Side-chain swaps in a nanobody against a KfrA N-terminal DNA-binding domain-containing protein

The target is a KfrA N-terminal DNA-binding domain-containing protein from Noviherbaspirillum pedocola.

Target sequence: MDAATRAKRANIKKPTSMEDALMNRRRLQDMMEGAVLSDVQAACLLMEESGRPCGVRTLQHWLKGDASKVSNRCPDWAVLALEQGLKKRLPS

Starting nanobody, numbered sequentially along the chain: QVQLVESGGGLVQPGGRLRLSCAASGFSFSNYRMQWYRQSPGTERELVAAISSSGGSTDYGDSVKGRFTISRDNAKTTVYLEMNSLKPEDTATYYCSALFGITEYWGRGTQVTVSS

Predicted starting complex, target first:
Amino acid sequence: MDAATRAKRANIKKPTSMEDALMNRRRLQDMMEGAVLSDVQAACLLMEESGRPCGVRTLQHWLKGDASKVSNRCPDWAVLALEQGLKKRLPS
Amino acid sequence: QVQLVESGGGLVQPGGRLRLSCAASGFSFSNYRMQWYRQSPGTERELVAAISSSGGSTDYGDSVKGRFTISRDNAKTTVYLEMNSLKPEDTATYYCSALFGITEYWGRGTQVTVSS
Repeated sequence: MDAATRAKRANIKKPTSMEDALMNRRRLQDMMEGAVLSDVQAACLLMEESGRPCGVRTLQHWLKGDASKVSNRCPDWAVLALEQGLKKRLPS
Repeated sequence: QVQLVESGGGLVQPGGRLRLSCAASGFSFSNYRMQWYRQSPGTERELVAAISSSGGSTDYGDSVKGRFTISRDNAKTTVYLEMNSLKPEDTATYYCSALFGITEYWGRGTQVTVSS
């Protein structure tokens, strides 16, 4: 319900909680499934859209790693960037 | 514009069945995770069932497992909820929801009432 607002605020203010990271993991997985993206393709698209480095191993940790470890938590910016990149490429 | 239109709700006796439909338009349906939520007055909205964009993965609320089945037809841009062995506790407004990243769309809901 408040997903869009929470994403904007989380990107600005604080590290992703474990709960939010698991939700973000599902969001990435769903988008990648729907667009038939490999891990490499998703990492490349994330880097293109955000201007931030995003290696395939980093993405894989976000998708499958132990989310109790902060470095494995998928940040809100990654969800937003993948969504924006895909919307530019998908038919409306 | 984006529309999600639920149908198939109604009054049914305990033990009965209903099939809900949610017709979608105005967005790239096949890329979206589709969900059914329900809400009774005085309670929080709860997830009933969800289905991945491809239809390959589903998830169910504990109280409906084994009784409800979610499915989708991407060619018809429609998601379904088959509801069997209905109980009075299933009485609620059922909402269709579509999710892509942080983008979330909701329908207006359809009423399901299970009563003698």

All structures and binding effects described here come from a predictive model, and none from laboratory measurement.

The first candidate, with aspartate in place of the binder's Ser53, is predicted to weaken binding sharply. In the starting design, which is the initial template, this CDR2 serine hydrogen-bonds to the backbone of target Gly34. The model cannot place the variant reliably, possibly because the new negative charge is repelled by the target's Asp30 and Glu33.

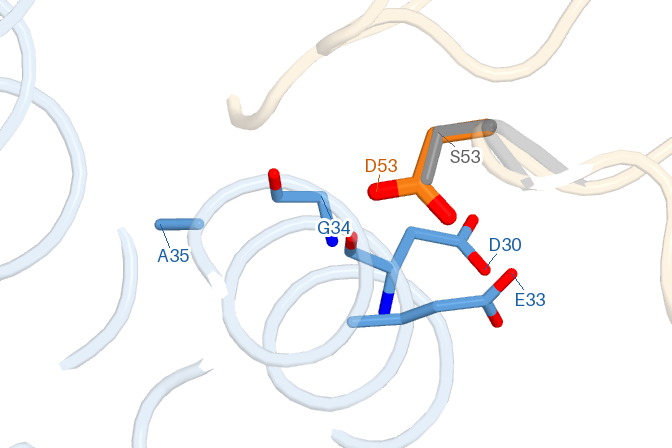
Aspartate in place of Ser53, overlaid on the template's pose near target Asp30, Glu33 and Gly34, with the old side chain gray, the new one orange and target residues blue. Throughout, dashed lines are the polar contacts of just the one model drawn; the text counts only contacts that most of the models share.

Lysine in place of Phe100, in the binder's CDR3, is predicted to be very harmful. The phenylalanine rests against target Met31, Glu83, Leu86, Lys87 and Leu90, and no dependable complex emerges with lysine. A flexible, charged chain is probably a poor substitute for a ring on this largely nonpolar patch.

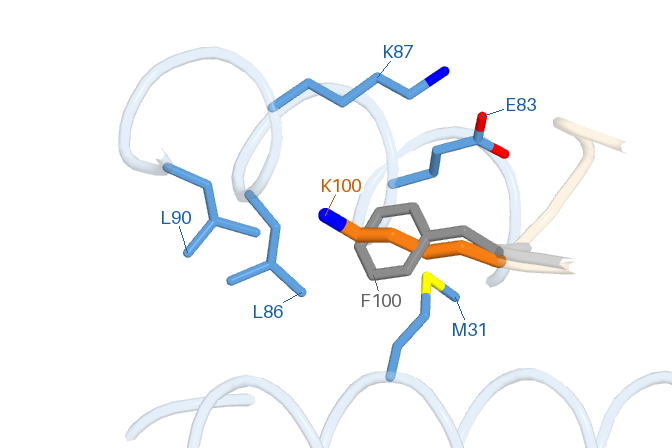
Lysine in place of Phe100, overlaid on the template's pose beside target Met31, Glu83, Leu86, Lys87 and Leu90.

With isoleucine in place of Ser53, the nanobody is less likely to bind, by the model. Isoleucine touches target Gly34 but cannot form the serine's hydrogen bond. The binder's Asn31 also loses its bond to Gly34, Ser52 its bond to target Glu33, and Ser54 its packing against Glu33, suggesting that the branched side chain crowds the fit.

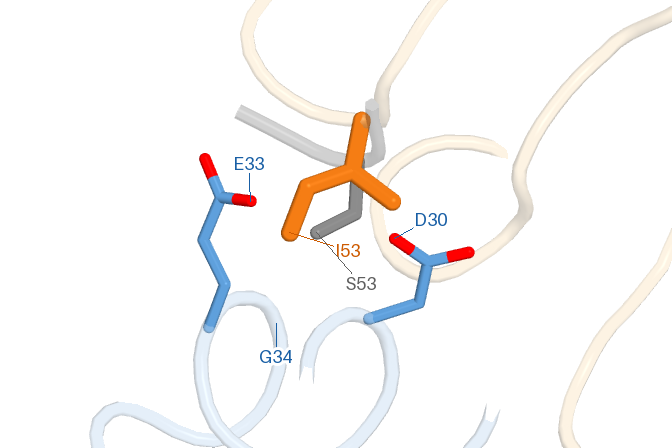
Isoleucine in place of Ser53, with target Asp30, Glu33 and Gly34.

Phenylalanine in place of the binder's Ile102 is predicted to strengthen binding. The isoleucine side chain in CDR3 meets only target Leu80, whereas the ring also reaches Arg27, Asp76 and Val79, and the backbone hydrogen bond to Glu83 survives. Fuller coverage of this helical surface is the likely benefit. This candidate becomes the template.

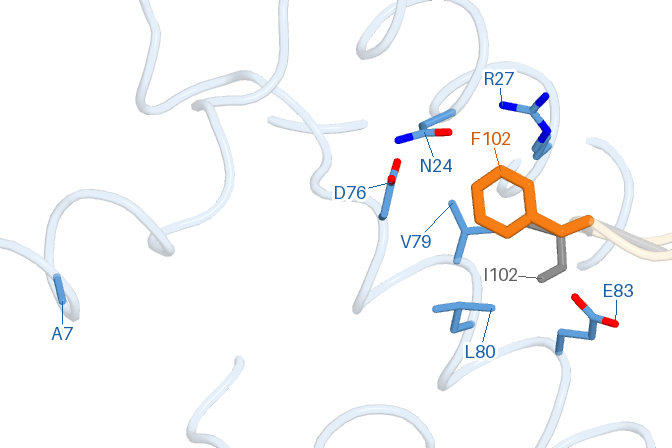
Phenylalanine in place of Ile102, with target Arg27, Asp76, Val79, Leu80 and Glu83.

Proline in place of the binder's Phe100 is predicted to diminish binding greatly, and the model finds no convincing arrangement for the pair. Proline is probably too short to span the surface from target Met31 to Leu90, and its constrained backbone may also distort CDR3.

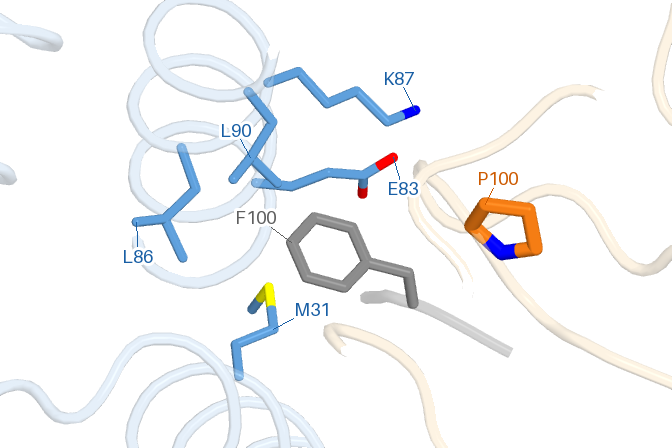
Proline in place of Phe100, overlaid on the template's pose near target Met31, Glu83, Leu86 and Leu90.

The candidate with tryptophan in place of Phe100 is predicted to weaken binding. The larger ring keeps target Met31, Glu83, Leu86 and Leu90 but loses Lys87, while the binder's Asn31 parts from target Gly34 and Leu90. The site appears to accept an aromatic group, but the extra bulk may displace CDR1.

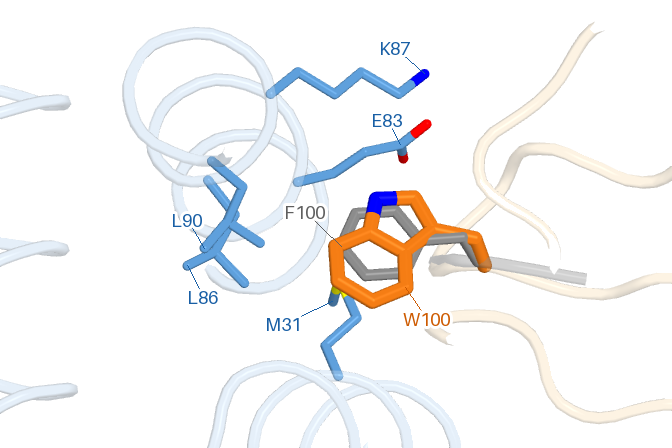
Tryptophan in place of Phe100, with target Met31, Glu83, Leu86, Lys87 and Leu90.

Leucine in place of Asn31, in the binder's CDR1, is predicted to boost binding. Asparagine hydrogen-bonds to the backbone of target Gly34 and touches Leu90; leucine gives up the bond and lies against both residues. The binder's Ser28 also gains a hydrogen bond to the backbone of target Pro91. Nonpolar contact seems to be worth more here than the lost bond, and Leu31 joins Phe102 in the template.

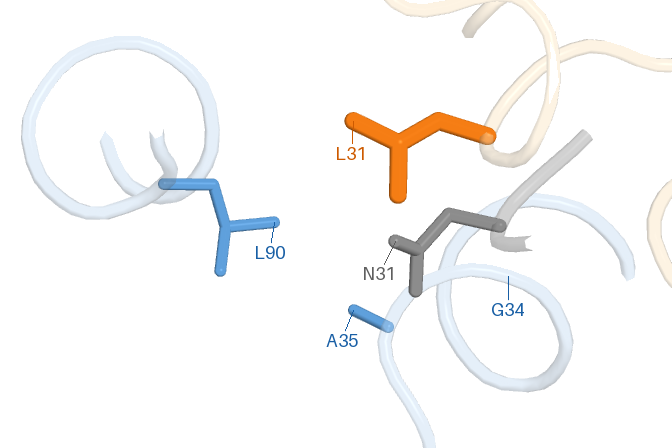
Leucine in place of Asn31, with target Gly34, Ala35 and Leu90.

Alanine in place of the binder's Gly101 is predicted to be highly harmful. The glycine backbone hydrogen-bonds to target Arg27, and alanine trades that bond for contact with Met31 and Glu83. Even a methyl group may be too much for this part of CDR3, or the loop may need a conformation that glycine adopts more easily.

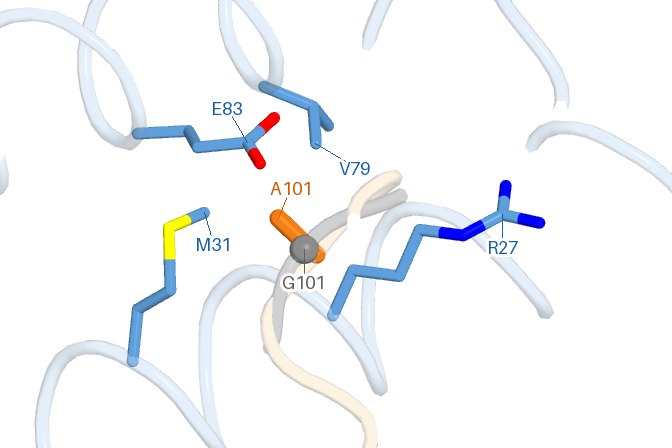
Alanine in place of Gly101, with target Arg27, Met31 and Glu83.

A candidate carrying proline in place of Ser53 is more likely to bind, by the model. The serine's hydrogen bond to target Gly34 gives way to packing against Asp30 and Gly34. The binder's Leu31 now reaches target Ala35, and Ser28 gains a bond to the backbone of target Ser92. The compact ring may fit where isoleucine crowds, and may also steady CDR2. Pro53 is carried forward in the template.

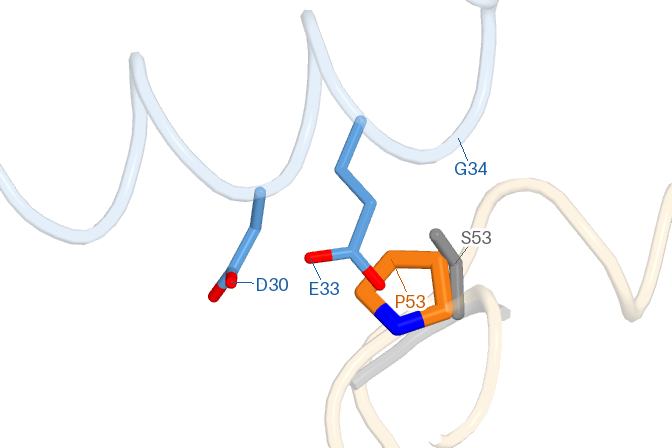
Proline in place of Ser53, with target Asp30, Glu33 and Gly34.

Glutamate in place of the binder's Gly101 is predicted to weaken binding severely. The template has a backbone hydrogen bond to target Arg27 here, but the variant yields no trustworthy complex. Together with the alanine result, this suggests little tolerance for a side chain, and a negative charge near target Glu83 may add to the penalty.

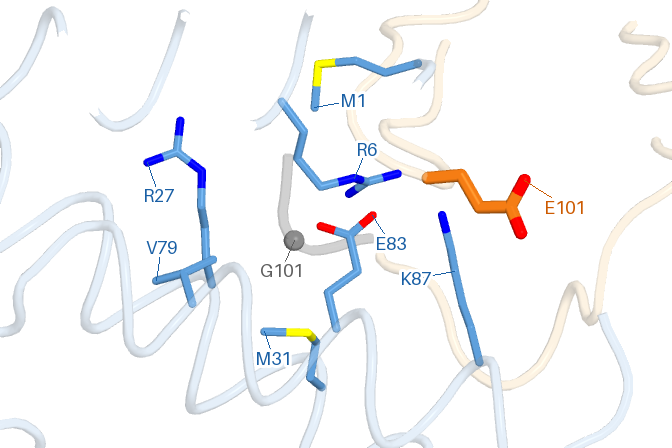
Glutamate in place of Gly101, overlaid on the template's pose near target Arg27, Met31 and Glu83.

Tyrosine in place of Ser54, in the binder's CDR2, leaves predicted binding about the same. The serine's side-chain hydrogen bond to target Glu33 disappears, but the backbone bond remains and the ring lies against Glu33 and Gly34. The binder's Pro53 gains contact with Glu33, and the backbones of Gly55 and Gly56 bond to it. Gains and losses may cancel, and the template keeps serine.

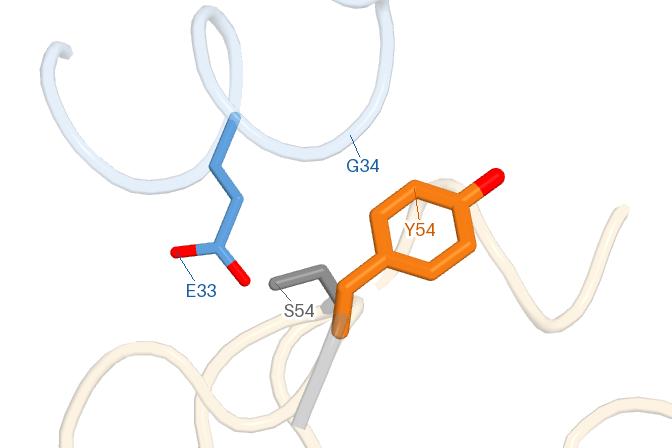
Tyrosine in place of Ser54, with target Glu33 and Gly34.

With leucine in place of Phe100, the nanobody is far less likely to bind, by the model. In this template the ring contacts target Met31, Glu83, Leu86 and Lys87, whereas leucine only grazes Glu83 and the binder shifts position. The binder's Leu31 picks up target Leu86 and its Tyr32 bonds to Glu83, but Ser28 loses its bonds to target Pro91 and Ser92. Hydrophobicity alone seems insufficient without the shape of phenylalanine.

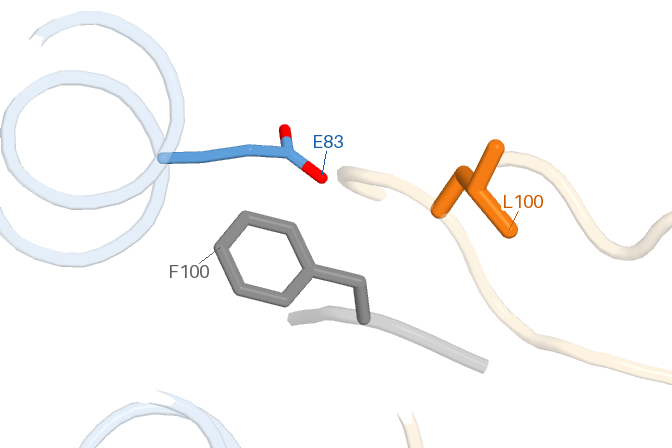
Leucine in place of Phe100, with target Glu83 and the earlier binder overlaid on the new pose.

Threonine in place of Ser28, in the binder's CDR1, is predicted to be harmless, with no clear gain. Threonine retains a hydroxyl and reproduces the serine's hydrogen bonds to the backbone of target Pro91 and Ser92, as well as the link between the two main chains. The template is unchanged.

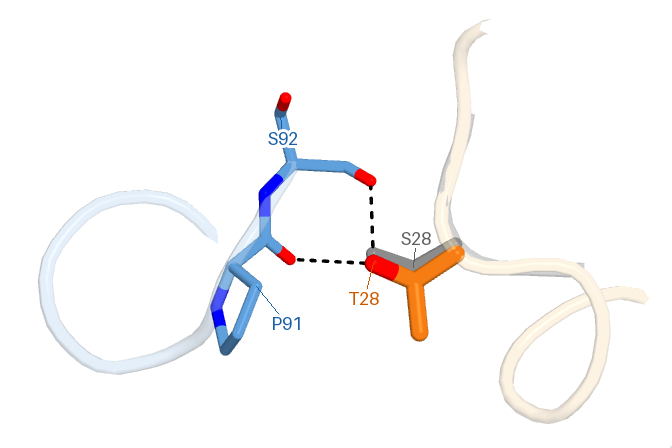
Threonine in place of Ser28, with target Pro91 and Ser92.

Swapping in threonine in place of the binder's Ser54 has no clear predicted effect on binding. Both residues lie against target Glu33 and hydrogen-bond to it through side chain and backbone. The added methyl group apparently contributes little, and serine stays.

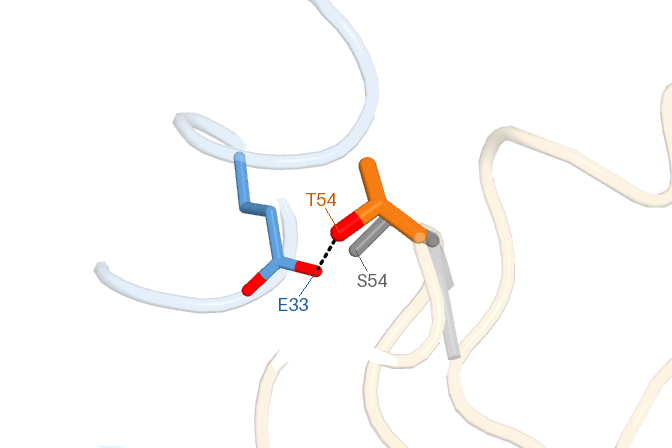
Threonine in place of Ser54, with target Glu33.

Valine in place of the binder's Ser28 is predicted to be neutral. The hydrogen bonds to target Pro91 and Ser92 vanish, leaving only a faint contact with Pro91. Those bonds therefore seem to add little, perhaps because the target's chain end is mobile and exposed to water. The template retains Ser28.

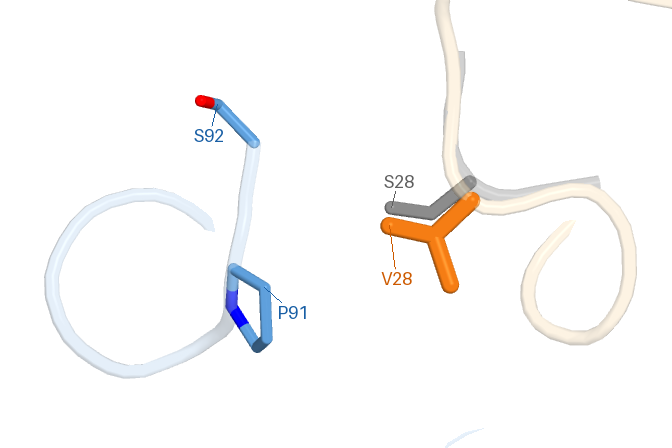
Valine in place of Ser28, with target Pro91 and Ser92.

Lysine in place of the binder's Leu31 is predicted to diminish binding drastically. Leucine nestles against target Gly34, Ala35 and Leu90, and the model settles on no reliable pose for the lysine variant. This nonpolar patch probably offers nothing to offset the cost of burying a charge.

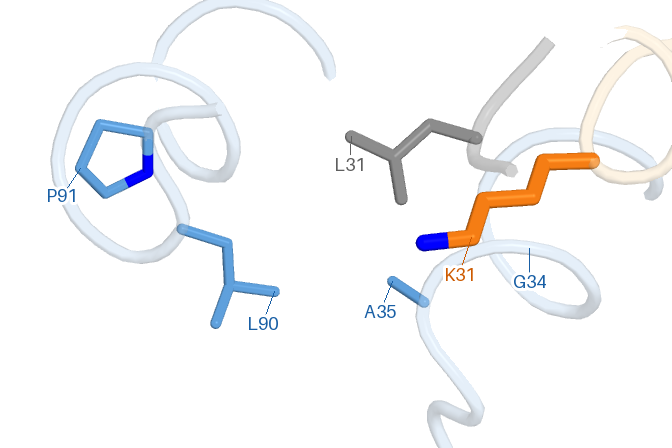
Lysine in place of Leu31, overlaid on the template's pose beside target Gly34, Ala35 and Leu90.

The candidate with lysine in place of Pro53 is much less likely to bind, by the model. Proline's packing against target Asp30 and Gly34 is replaced by hydrogen bonds to the backbone of Asp30, Met31 and Glu33, along with further contact with Glu33. However, the binder's Leu31 loses target Gly34 and Ala35, and Ser28 loses its main-chain bond to target Ser92. The long side chain probably gains its bonds at the expense of CDR1's fit.

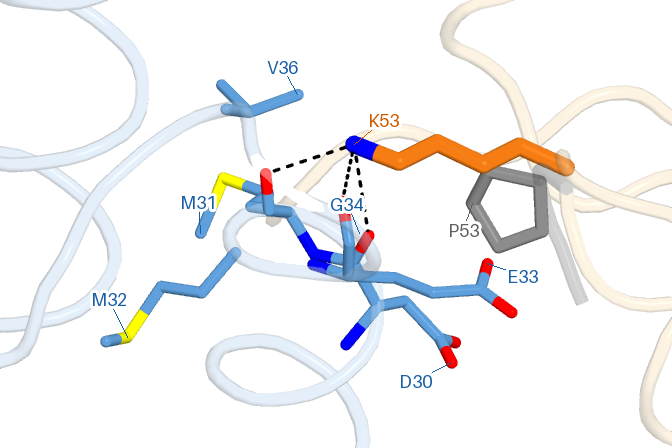
Lysine in place of Pro53, with target Asp30, Met31, Glu33 and Gly34.

Glutamine in place of Ser52, in the binder's CDR2, is predicted to do great harm to binding. Serine hydrogen-bonds to target Glu33, while glutamine holds no consistent contact and the binder moves. Ser54 loses its side-chain bond to Glu33, Leu31 leaves target Gly34, and Ser28 loses its main-chain bond to target Ser92. Glutamine may be too long for the spacing that serine provides.

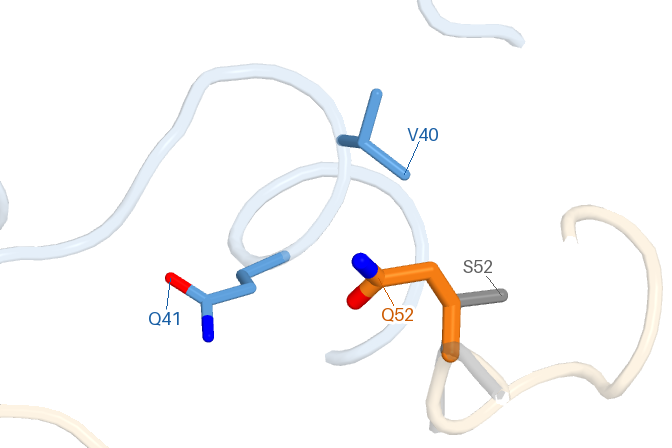
Glutamine in place of Ser52, with target Val40 and Gln41 and the earlier binder overlaid on the new pose.

Leucine in place of Phe27, in the binder's CDR1, makes little predicted difference to binding. Either residue merely brushes target Ser92. The binder's Tyr32 gains a bond to the Ser92 backbone, while Ser28 loses one and Leu31 loses contact with target Leu90. The position appears peripheral, and the swap is not adopted.

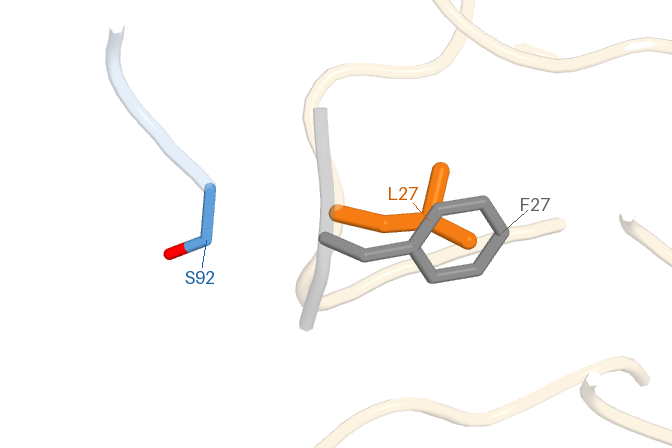
Leucine in place of Phe27, with target Ser92.

The best design overall is the template carrying Leu31, Pro53 and Phe102. By the model, it is far more likely to bind than the starting nanobody, and its interface is predicted with confidence.

Final sequence: QVQLVESGGGLVQPGGRLRLSCAASGFSFSLYRMQWYRQSPGTERELVAAISPSGGSTDYGDSVKGRFTISRDNAKTTVYLEMNSLKPEDTATYYCSALFGFTEYWGRGTQVTVSS

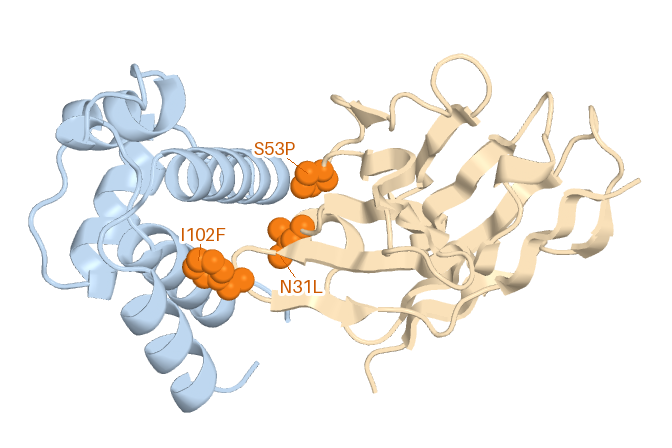
The final complex, with the target pale blue, the binder pale orange and the side chains that differ from the start as orange spheres.

The predictions favor a binder whose CDR3 presents two phenylalanines separated by a glycine. Phe100 covers target Met31, Glu83, Leu86 and Lys87, and Phe102 covers Arg27, Asp76, Val79 and Leu80. Between them, Gly101 bonds to target Arg27 through its backbone. In the other loops, the model prefers nonpolar Leu31 against target Gly34, Ala35 and Leu90, compact Pro53 against Asp30 and Gly34, and short, polar Ser52 at Glu33. The binder's Arg33 forms a salt bridge with target Asp30, despite the like charge of target Arg26 nearby, and its Thr103 bonds to Glu83 and Lys87; neither is varied, so their importance is untested.

Binder positions 27, 28 and 54 tolerate the swaps tried without a predicted gain. The predictions argue against charge at positions 31, 53, 100 and 101, added bulk at 52 and 101, a long or branched side chain at 53, and every tested replacement for Phe100. Across these candidates, they favor nonpolar side chains of the right size and shape over additional hydrogen bonds.